# Reviewing a minibinder against a YkgJ family cysteine cluster protein

A phenylalanine near the C-terminus of the target, a YkgJ family cysteine cluster protein, offers a broad nonpolar surface to the long third helix of an 89-residue minibinder. All structures and outcomes described here are computed, and none has been measured in the laboratory.

Target sequence, possibly one domain of the protein: MEVVLDCLKIKCHKCCEETEMQLSKSDIKRIEKLGYKADEFSEVKDGVRVLKNVDGKCFFLKDGKCSIYESRPFGCRLYPVVWDVERKRAVVHDFCPLASSVSKITLKKVERALKKHILSIFDEL

Starting binder: GEEQIREFRRYRRRFRELQPLSKKERIRELRKLSKRVRRLMREVRREMREEGGRDPDKMMLLKDLRDLMMKIHFQLHFGMLPGERPDNQ

The predicted pose of the binder on its target:
Amino acid sequence: MEVVLDCLKIKCHKCCEETEMQLSKSDIKRIEKLGYKADEFSEVKDGVRVLKNVDGKCFFLKDGKCSIYESRPFGCRLYPVVWDVERKRAVVHDFCPLASSVSKITLKKVERALKKHILSIFDEL
Amino acid sequence: GEEQIREFRRYRRRFRELQPLSKKERIRELRKLSKRVRRLMREVRREMREEGGRDPDKMMLLKDLRDLMMKIHFQLHFGMLPGERPDNQ
């Protein structure tokens, strides 16, 4: 499941700049199977494991592209759609230049899976 | 116990008190608050493990603490959403 945007066509990698994408245990295991150690690509911030930055950019951002695109963290697959816990709804993070292209149909499609994903990250803090 | 529930209520009240602050100061104070909430969560979890794991009051407290942590993290990571910062300083 993923939100599909034209980021590559406009050569956009803004979601990978200063990212603090939260990682589930499943995300970590999937990336470790690629040969990485968890502490290479992630760190604990405020009790949650998040993607690590090098010089303000995601560890995996290479040549303007995600070097692990097919194995991306689940949150990265759904970005710019994020879970708003106050409103109990999926919302669009307007930091993404393509945020306005995300339809209400897309939000409804991914909402339950996104909620489950975020809850799984925080259930084990 | 009851002291931990009072501690959670203070943290929940603190979270509300932080909302009118400028973005810079709110982020700083939310990080401090998240440390306190995490410490309490770990303490309650440890006590549940030591006691055999099924105290309903502690399970409810952990869910309340988790929900507070999720609110804190949303503001730390996504607090730039339109309409959530009327006086963004």
């Amino acid at each position: 499941m993923e939100v599909v945007l034209d980021c590559l066509k406009i050569k956009c990698h803004k979601c990978c700049e200063e990212t603090e994408m939260q990682l589930s245990k499943s995300d970590i295991k999937r990336i470790e199977k690629l040969g990485y150690k968890a502490d290479e690509f992630s760190e604990v911030k405020d009790g949650v494991r998040v993607l690590k930055n090098v010089d303000g950019k995601c560890f995996f951002l290479k040549d303007g592209k995600c070097s692990i695109y097919e194995s991306r963290p689940f949150g990265c697959r759904l970005y710019p759609v994020v879970w708003d816990v106050e409103r109990k709804r999926a919302v669009v993070h307007d930091f993404c230049p393509l945020a306005s292209s995300v339809s209400k149909i897309t939000l409804k499609k991914v909402e339950r899976a996104l909620k489950k994903h975020i809850l799984s990250i925080f259930d084990e803090l | 116990g009851e002291e931990q529930i009072r501690e959670f209520r203070r943290y929940r009240r603190r979270f509300r008190e932080l909302q009118p602050l400028s973005k810079k100061e709110r982020i700083r104070e939310l990080r401090k608050l998240s440390k306190r909430v995490r410490r309490l969560m770990r303490e309650v979890r440890r006590e549940m493990r030591e006691e055999g794991g099924r105290d309903p009051d502690k399970m409810m407290l952990l869910k309340d603490l988790r929900d507070l942590m999720m609110k804190i993290h949303f503001q730390l990571h996504f607090g730039m959403l339109p309409g959530e910062r009327p006086d963004n300083q």

That phenylalanine is target F122, and the binder's R66, M69, M70 and H73 gather around it. The binder's second helix reaches target D46 and the terminal L125, while the loop after its third helix lies near target E20, H93 and R87. Each candidate is built on the baseline, the best design so far, and compared with it.

## M70->R

With M70->R, the modelled interaction gets much weaker. In the baseline, this third-helix methionine rests against target V85, L119 and F122, all nonpolar. The arginine variant cannot be placed reliably on the target, probably because its charge would have to shed water with no partner in that patch. M70 stays.

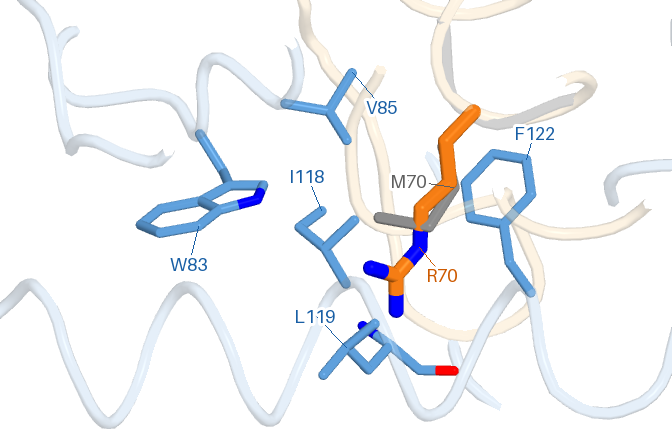
M70->R is overlaid on the baseline pose near target V85, L119 and F122, with the old side chain gray, the new one orange and target residues blue. Throughout, dashed lines are the polar contacts of just the one model drawn; only those that persist from model to model count as bonds in the text.

## M70->K

The modelled interaction is also much weaker with M70->K, and the binder's position is again uncertain. Lysine is closer to methionine in shape, but it still brings a charge to target V85, L119 and F122. The two results together suggest that a long, flexible chain is not enough here. The baseline is unchanged.

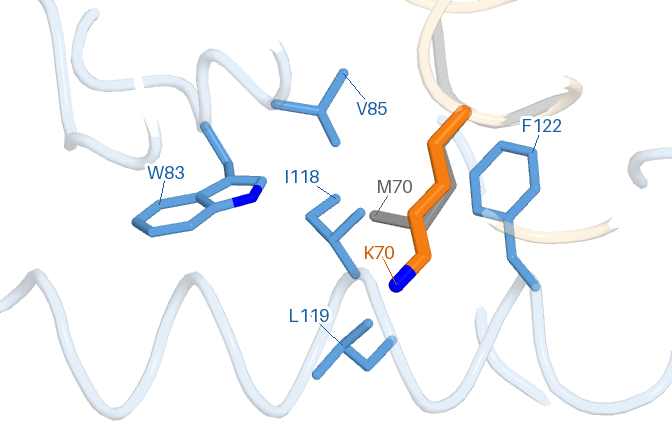
M70->K is overlaid on the baseline pose beside target V85, L119 and F122.

## R45->K

R45->K leaves the modelled interaction about the same. From the second helix, lysine makes the same hydrogen bond to the backbone of target L125 as arginine, though it no longer lies against that residue. Elsewhere, binder F74 gains contact with target V85. Either basic side chain seems able to serve the target's terminus, and the baseline keeps R45.

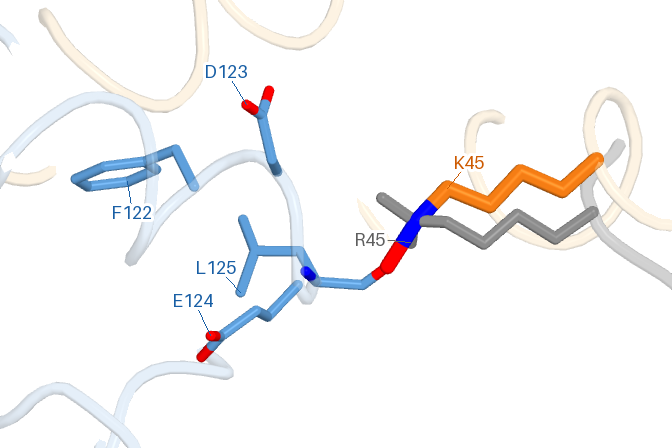
R45->K is shown with target F122, D123, E124 and L125.

## K71->Q + F74->P

The pair K71->Q + F74->P makes the modelled interaction much weaker. In the baseline's third helix, K71 touches target V85 and E86, and F74 covers target W83 and D84. The candidate has no dependable placement. Proline removes the aromatic ring and may disrupt the helix, while glutamine removes a positive charge near an acid, so either could be responsible. Neither is kept.

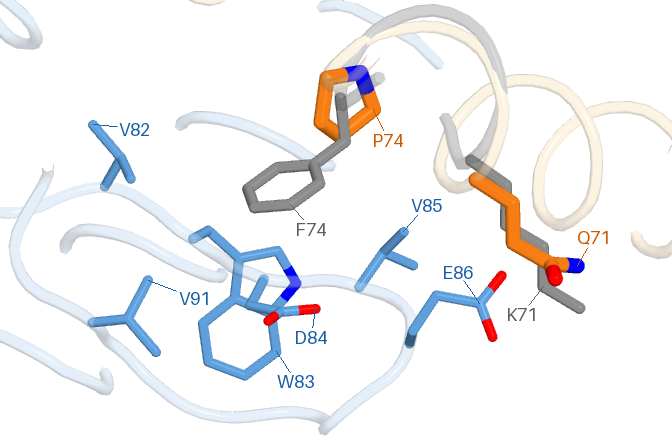
K71->Q + F74->P is overlaid on the baseline pose near target W83, D84, V85 and E86.

## F74->R

For F74->R, the modelled interaction gets weaker. The phenylalanine's contacts with target W83 and D84 give way to an uncertain binding arrangement. Arginine suits a helix and could in principle pair with target D84, so the result suggests that the ring's nonpolar fit matters more than a nearby opposite charge. F74 remains.

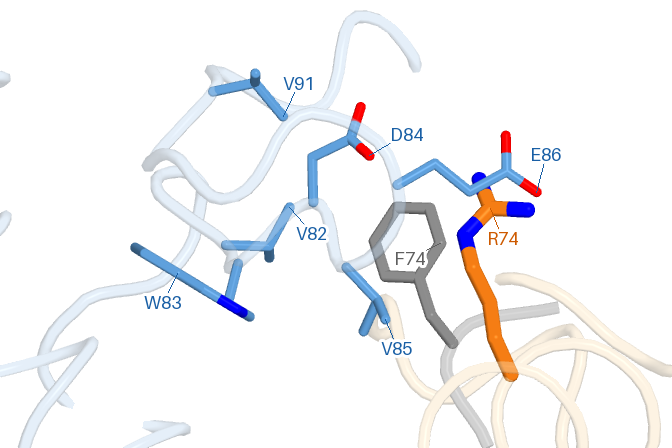
F74->R is shown beside target V82, W83, D84 and V85.

## H73->E + F74->I

The modelled interaction weakens sharply with H73->E + F74->I. Binder H73, in the third helix, hydrogen-bonds to the backbone of target D46 and touches target D46, V48 and F122. The candidate's own contacts cannot be read with confidence. Glutamate may be repelled by that aspartate, and isoleucine may cover target W83 less well than a flat ring, but the two effects are not separated. Both replacements are dropped.

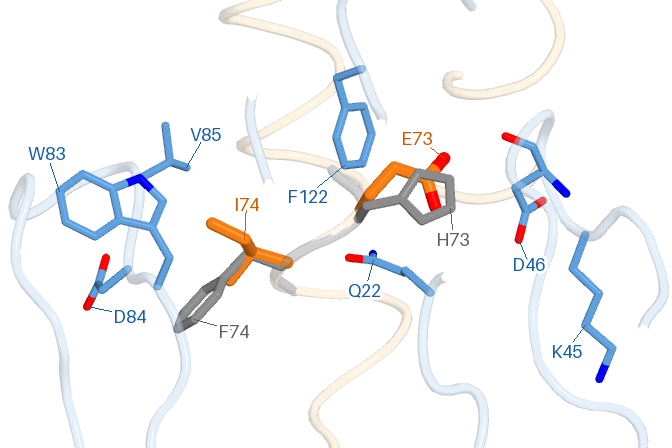
H73->E + F74->I is overlaid on the baseline pose among target D46, W83, D84 and F122.

## R66->E

R66->E gives a much weaker modelled interaction. The third-helix arginine lies along target F122 and D123 and forms a salt bridge with the latter. Glutamate would turn that attraction into repulsion, a plausible reason why the candidate finds no clear position on the target. R66 is retained.

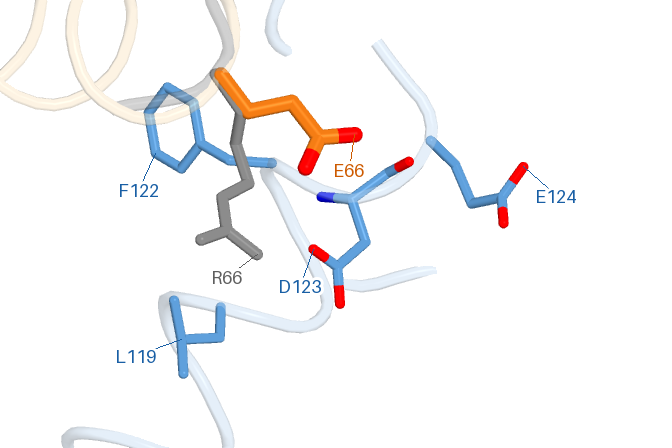
R66->E is overlaid on the baseline pose near target L119, F122, D123 and E124.

## E84->D

With E84->D, the modelled interaction gets stronger. Binder E84, in the loop after the third helix, forms a salt bridge with target R87, whereas the shorter aspartate has no consistent partner.

The binder also shifts. Its R66 now reaches target L119, and its F74 meets target V85 and F122. Binder K71 loses target E86, and binder H73 loses its hydrogen bond and contact with target D46. The gain may come from better nonpolar seating of the helix, since the aspartate's own contacts do not explain it. This candidate becomes the baseline.

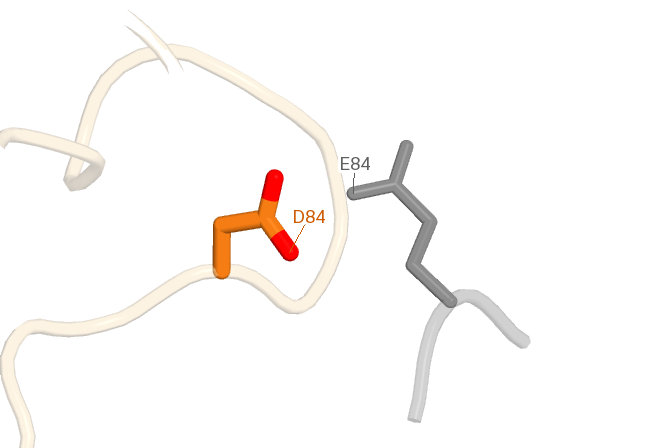
E84->D is shown with the old binder overlaid on the new pose and no target residue close enough to draw.

## S34->Y

The modelled interaction gets weaker with S34->Y. The second-helix serine only grazes target D46, while tyrosine rests against it and hydrogen-bonds to its backbone. Binder D67 also gains a salt bridge with target K88, and binder M70 reaches target I118.

However, binder R38 loses its own hydrogen bond to that backbone and its contacts with target D46 and G47. The ring appears to displace a more useful neighbour, and S34 stays.

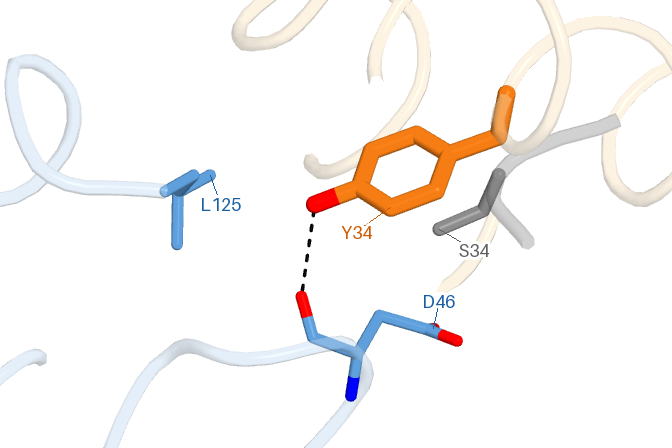
S34->Y is shown with target D46 and L125.

## R66->Y

Under R66->Y, the modelled interaction becomes much weaker. The baseline arginine now spans target L119, F122 and D123, and the tyrosine variant has no trustworthy placement. A ring could offer nonpolar contact but cannot form the salt bridge. With glutamate also faring poorly, the position seems to need positive charge on a long chain, so R66 remains.

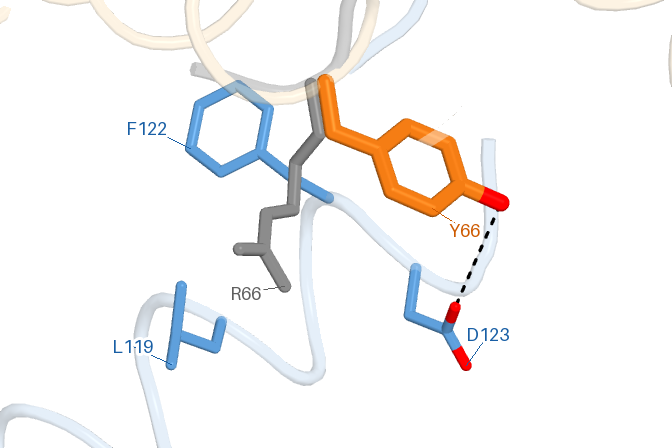
R66->Y is shown beside target L119, F122 and D123.

## M70->W

M70->W weakens the modelled interaction greatly. Tryptophan is largely nonpolar, like target V85, L119 and F122 around the methionine, yet the binder's position becomes uncertain. Its rigid double ring is probably too bulky. Taken with arginine and lysine, this points to a site that selects for both size and lack of charge. The baseline keeps M70.

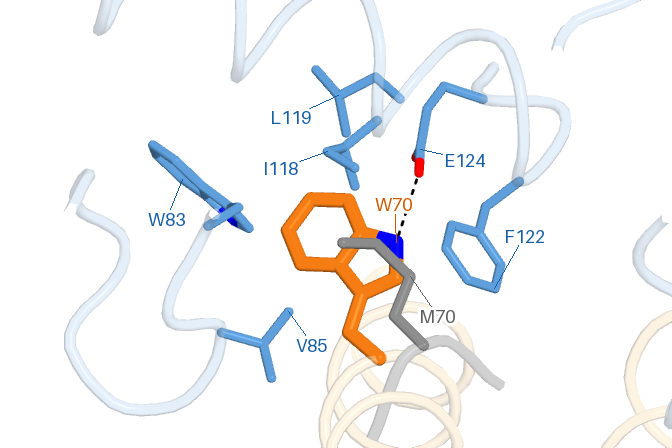
M70->W is shown among target W83, V85, I118, L119 and F122.

## R31->Y

A weaker modelled interaction follows R31->Y. The second-helix arginine forms a salt bridge with target D46, which tyrosine merely touches. Binder S34 picks up a hydrogen bond to that aspartate, but binder R38 loses target G47 and binder L76 loses target D46. The neutral contacts apparently do not make up for the charge pair, and R31 stays.

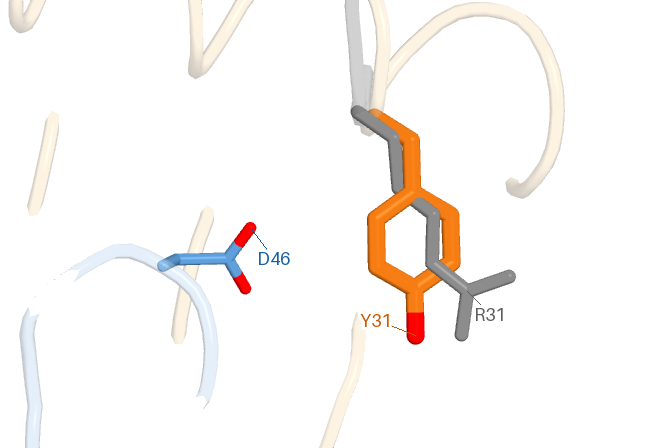
R31->Y is shown next to target D46.

## P82->M

With P82->M, the modelled interaction gets much stronger. This binder loop proline touches only target H93. Methionine keeps that contact, adds target V82 and V91, and forms backbone-to-backbone hydrogen bonds with target W83 and V85. Unlike proline, it has a backbone NH to donate and allows a more extended chain, which likely lets the loop pair with the target's strand.

The binder shifts again. Its M41 meets target L125, D67 forms a salt bridge with target K88, and K71 regains target E86, while its F74 leaves target V85 and F122. The new baseline has M82 alongside D84.

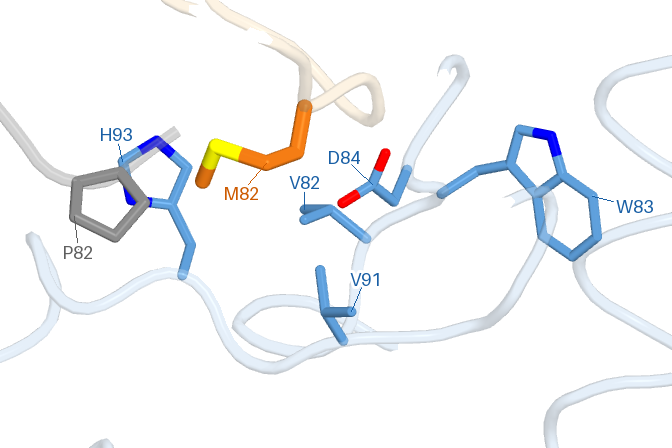
P82->M is shown near target V82, W83, V91 and H93, with the old binder overlaid on the new pose.

## Q4->N + F78->P

The modelled interaction gets stronger with Q4->N + F78->P. Binder position 4, in the first helix, has no lasting target contact with either residue. In the loop, binder F78 touches target T19, Y79, H93 and F95 and shares a backbone hydrogen bond with target E20. Proline gives these up for a hydrogen bond from its backbone to target Q22.

Binder H77 also gains a backbone hydrogen bond to target Q22 and contact with target D46, while binder M41 loses target L125. Proline may favor a useful turn, though neither replacement is tested alone. Both enter the baseline.

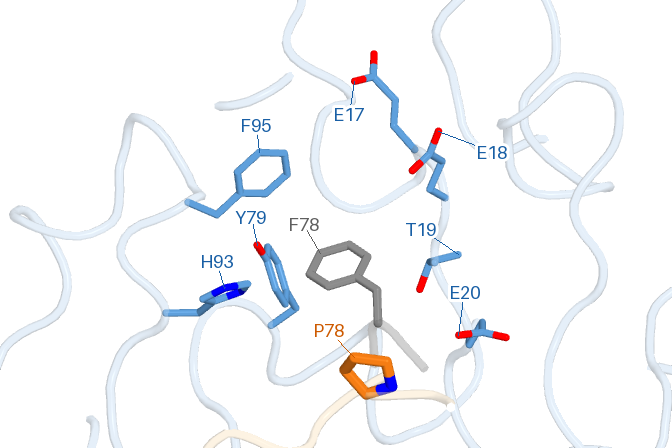
F78->P is shown near target T19, E20, Y79, H93 and F95.

## E7->R

E7->R brings no appreciable change in the modelled interaction. Neither side chain at this first-helix position makes regular contact with the target, which probably explains why even reversing the charge matters little. The baseline keeps E7.

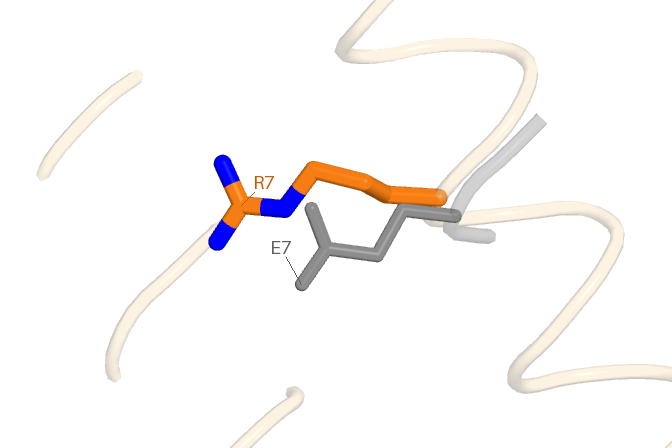
E7->R is shown with no target residue close enough to draw.

## E7->R + Y11->F

The modelled interaction holds about level with E7->R + Y11->F. Both positions are in the binder's first helix and stay off the interface, so the hydroxyl removed from Y11 has no target partner to lose. Binder M41 regains target L125 without evident benefit. Neither replacement is adopted.

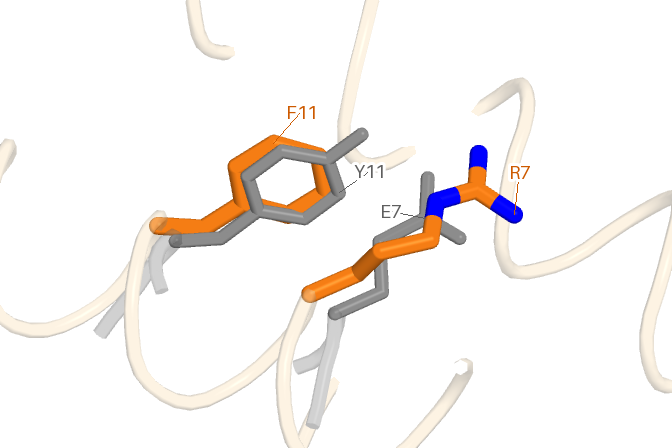
E7->R + Y11->F is shown with no target residue in drawing range.

## E7->R + V44->I

With E7->R + V44->I, the modelled interaction is essentially unchanged. Binder position 44 is in the second helix, next to R45, but neither valine nor the slightly larger isoleucine engages the target steadily. Position 7 likewise stays clear, and the baseline stands.

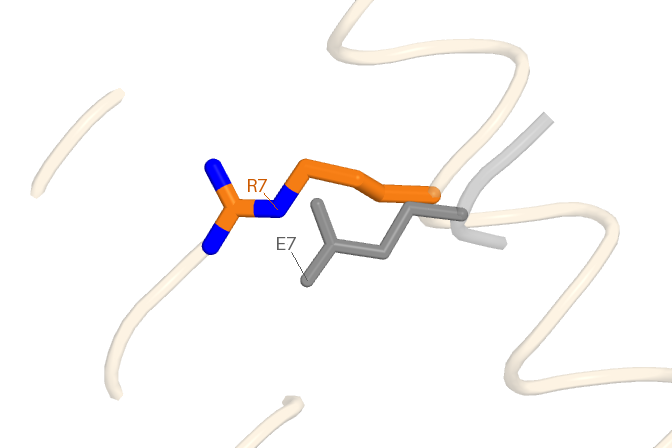
E7->R is shown for this candidate, with no target residue near enough to draw.

## The resulting design

The best design overall carries Q4->N + F78->P + P82->M + E84->D. Its modelled interaction is much stronger than that of the starting binder, and its interface is predicted with confidence.

Final binder: GEENIREFRRYRRRFRELQPLSKKERIRELRKLSKRVRRLMREVRREMREEGGRDPDKMMLLKDLRDLMMKIHFQLHPGMLMGDRPDNQ

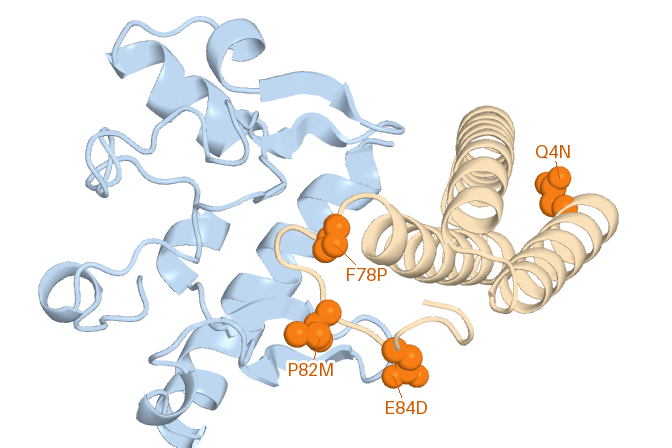
The whole final complex shows the target in pale blue, the binder in pale orange and the side chains that differ from the start as orange spheres.

## What this target wants from a binder

The predictions favor a nonpolar center on target V85, L119 and F122. Binder M70 covers it, with M69 and H73 also touching target F122. Position 70 appears to need a flexible, uncharged side chain of moderate size. Phenylalanine is the safest choice at binder position 74, although it is not among the main final contacts.

Around that center, the predictions favor complementary charges. Binder R66 pairs with target D123 and binder R31 with target D46, and the replacements tried at both weaken the modelled interaction. Binder R38 hydrogen-bonds to the backbone of target D46, and position 45 accepts arginine or lysine at the target's terminus. In the final model, binder D67 pairs with target K88, K71 with target E86, and D84 with target R87, a bridge absent when that aspartate first appears.

The predicted gains all involve the loop after the third helix. Binder M82 supplies nonpolar contact and backbone pairing with the target's strand. Beside it, binder M80 reaches target M21, L114, H117 and I118, and binder L81 meets target W83, I118 and F122, though neither is varied. The backbones of binder H77 and P78 engage target Q22.

The predictions argue against charge or great bulk at binder position 70, loss of the arginines at 31 and 66, a large ring at 34, and proline at 82. The replacements tried at 7, 11 and 44, away from the interface, offer no predicted gain.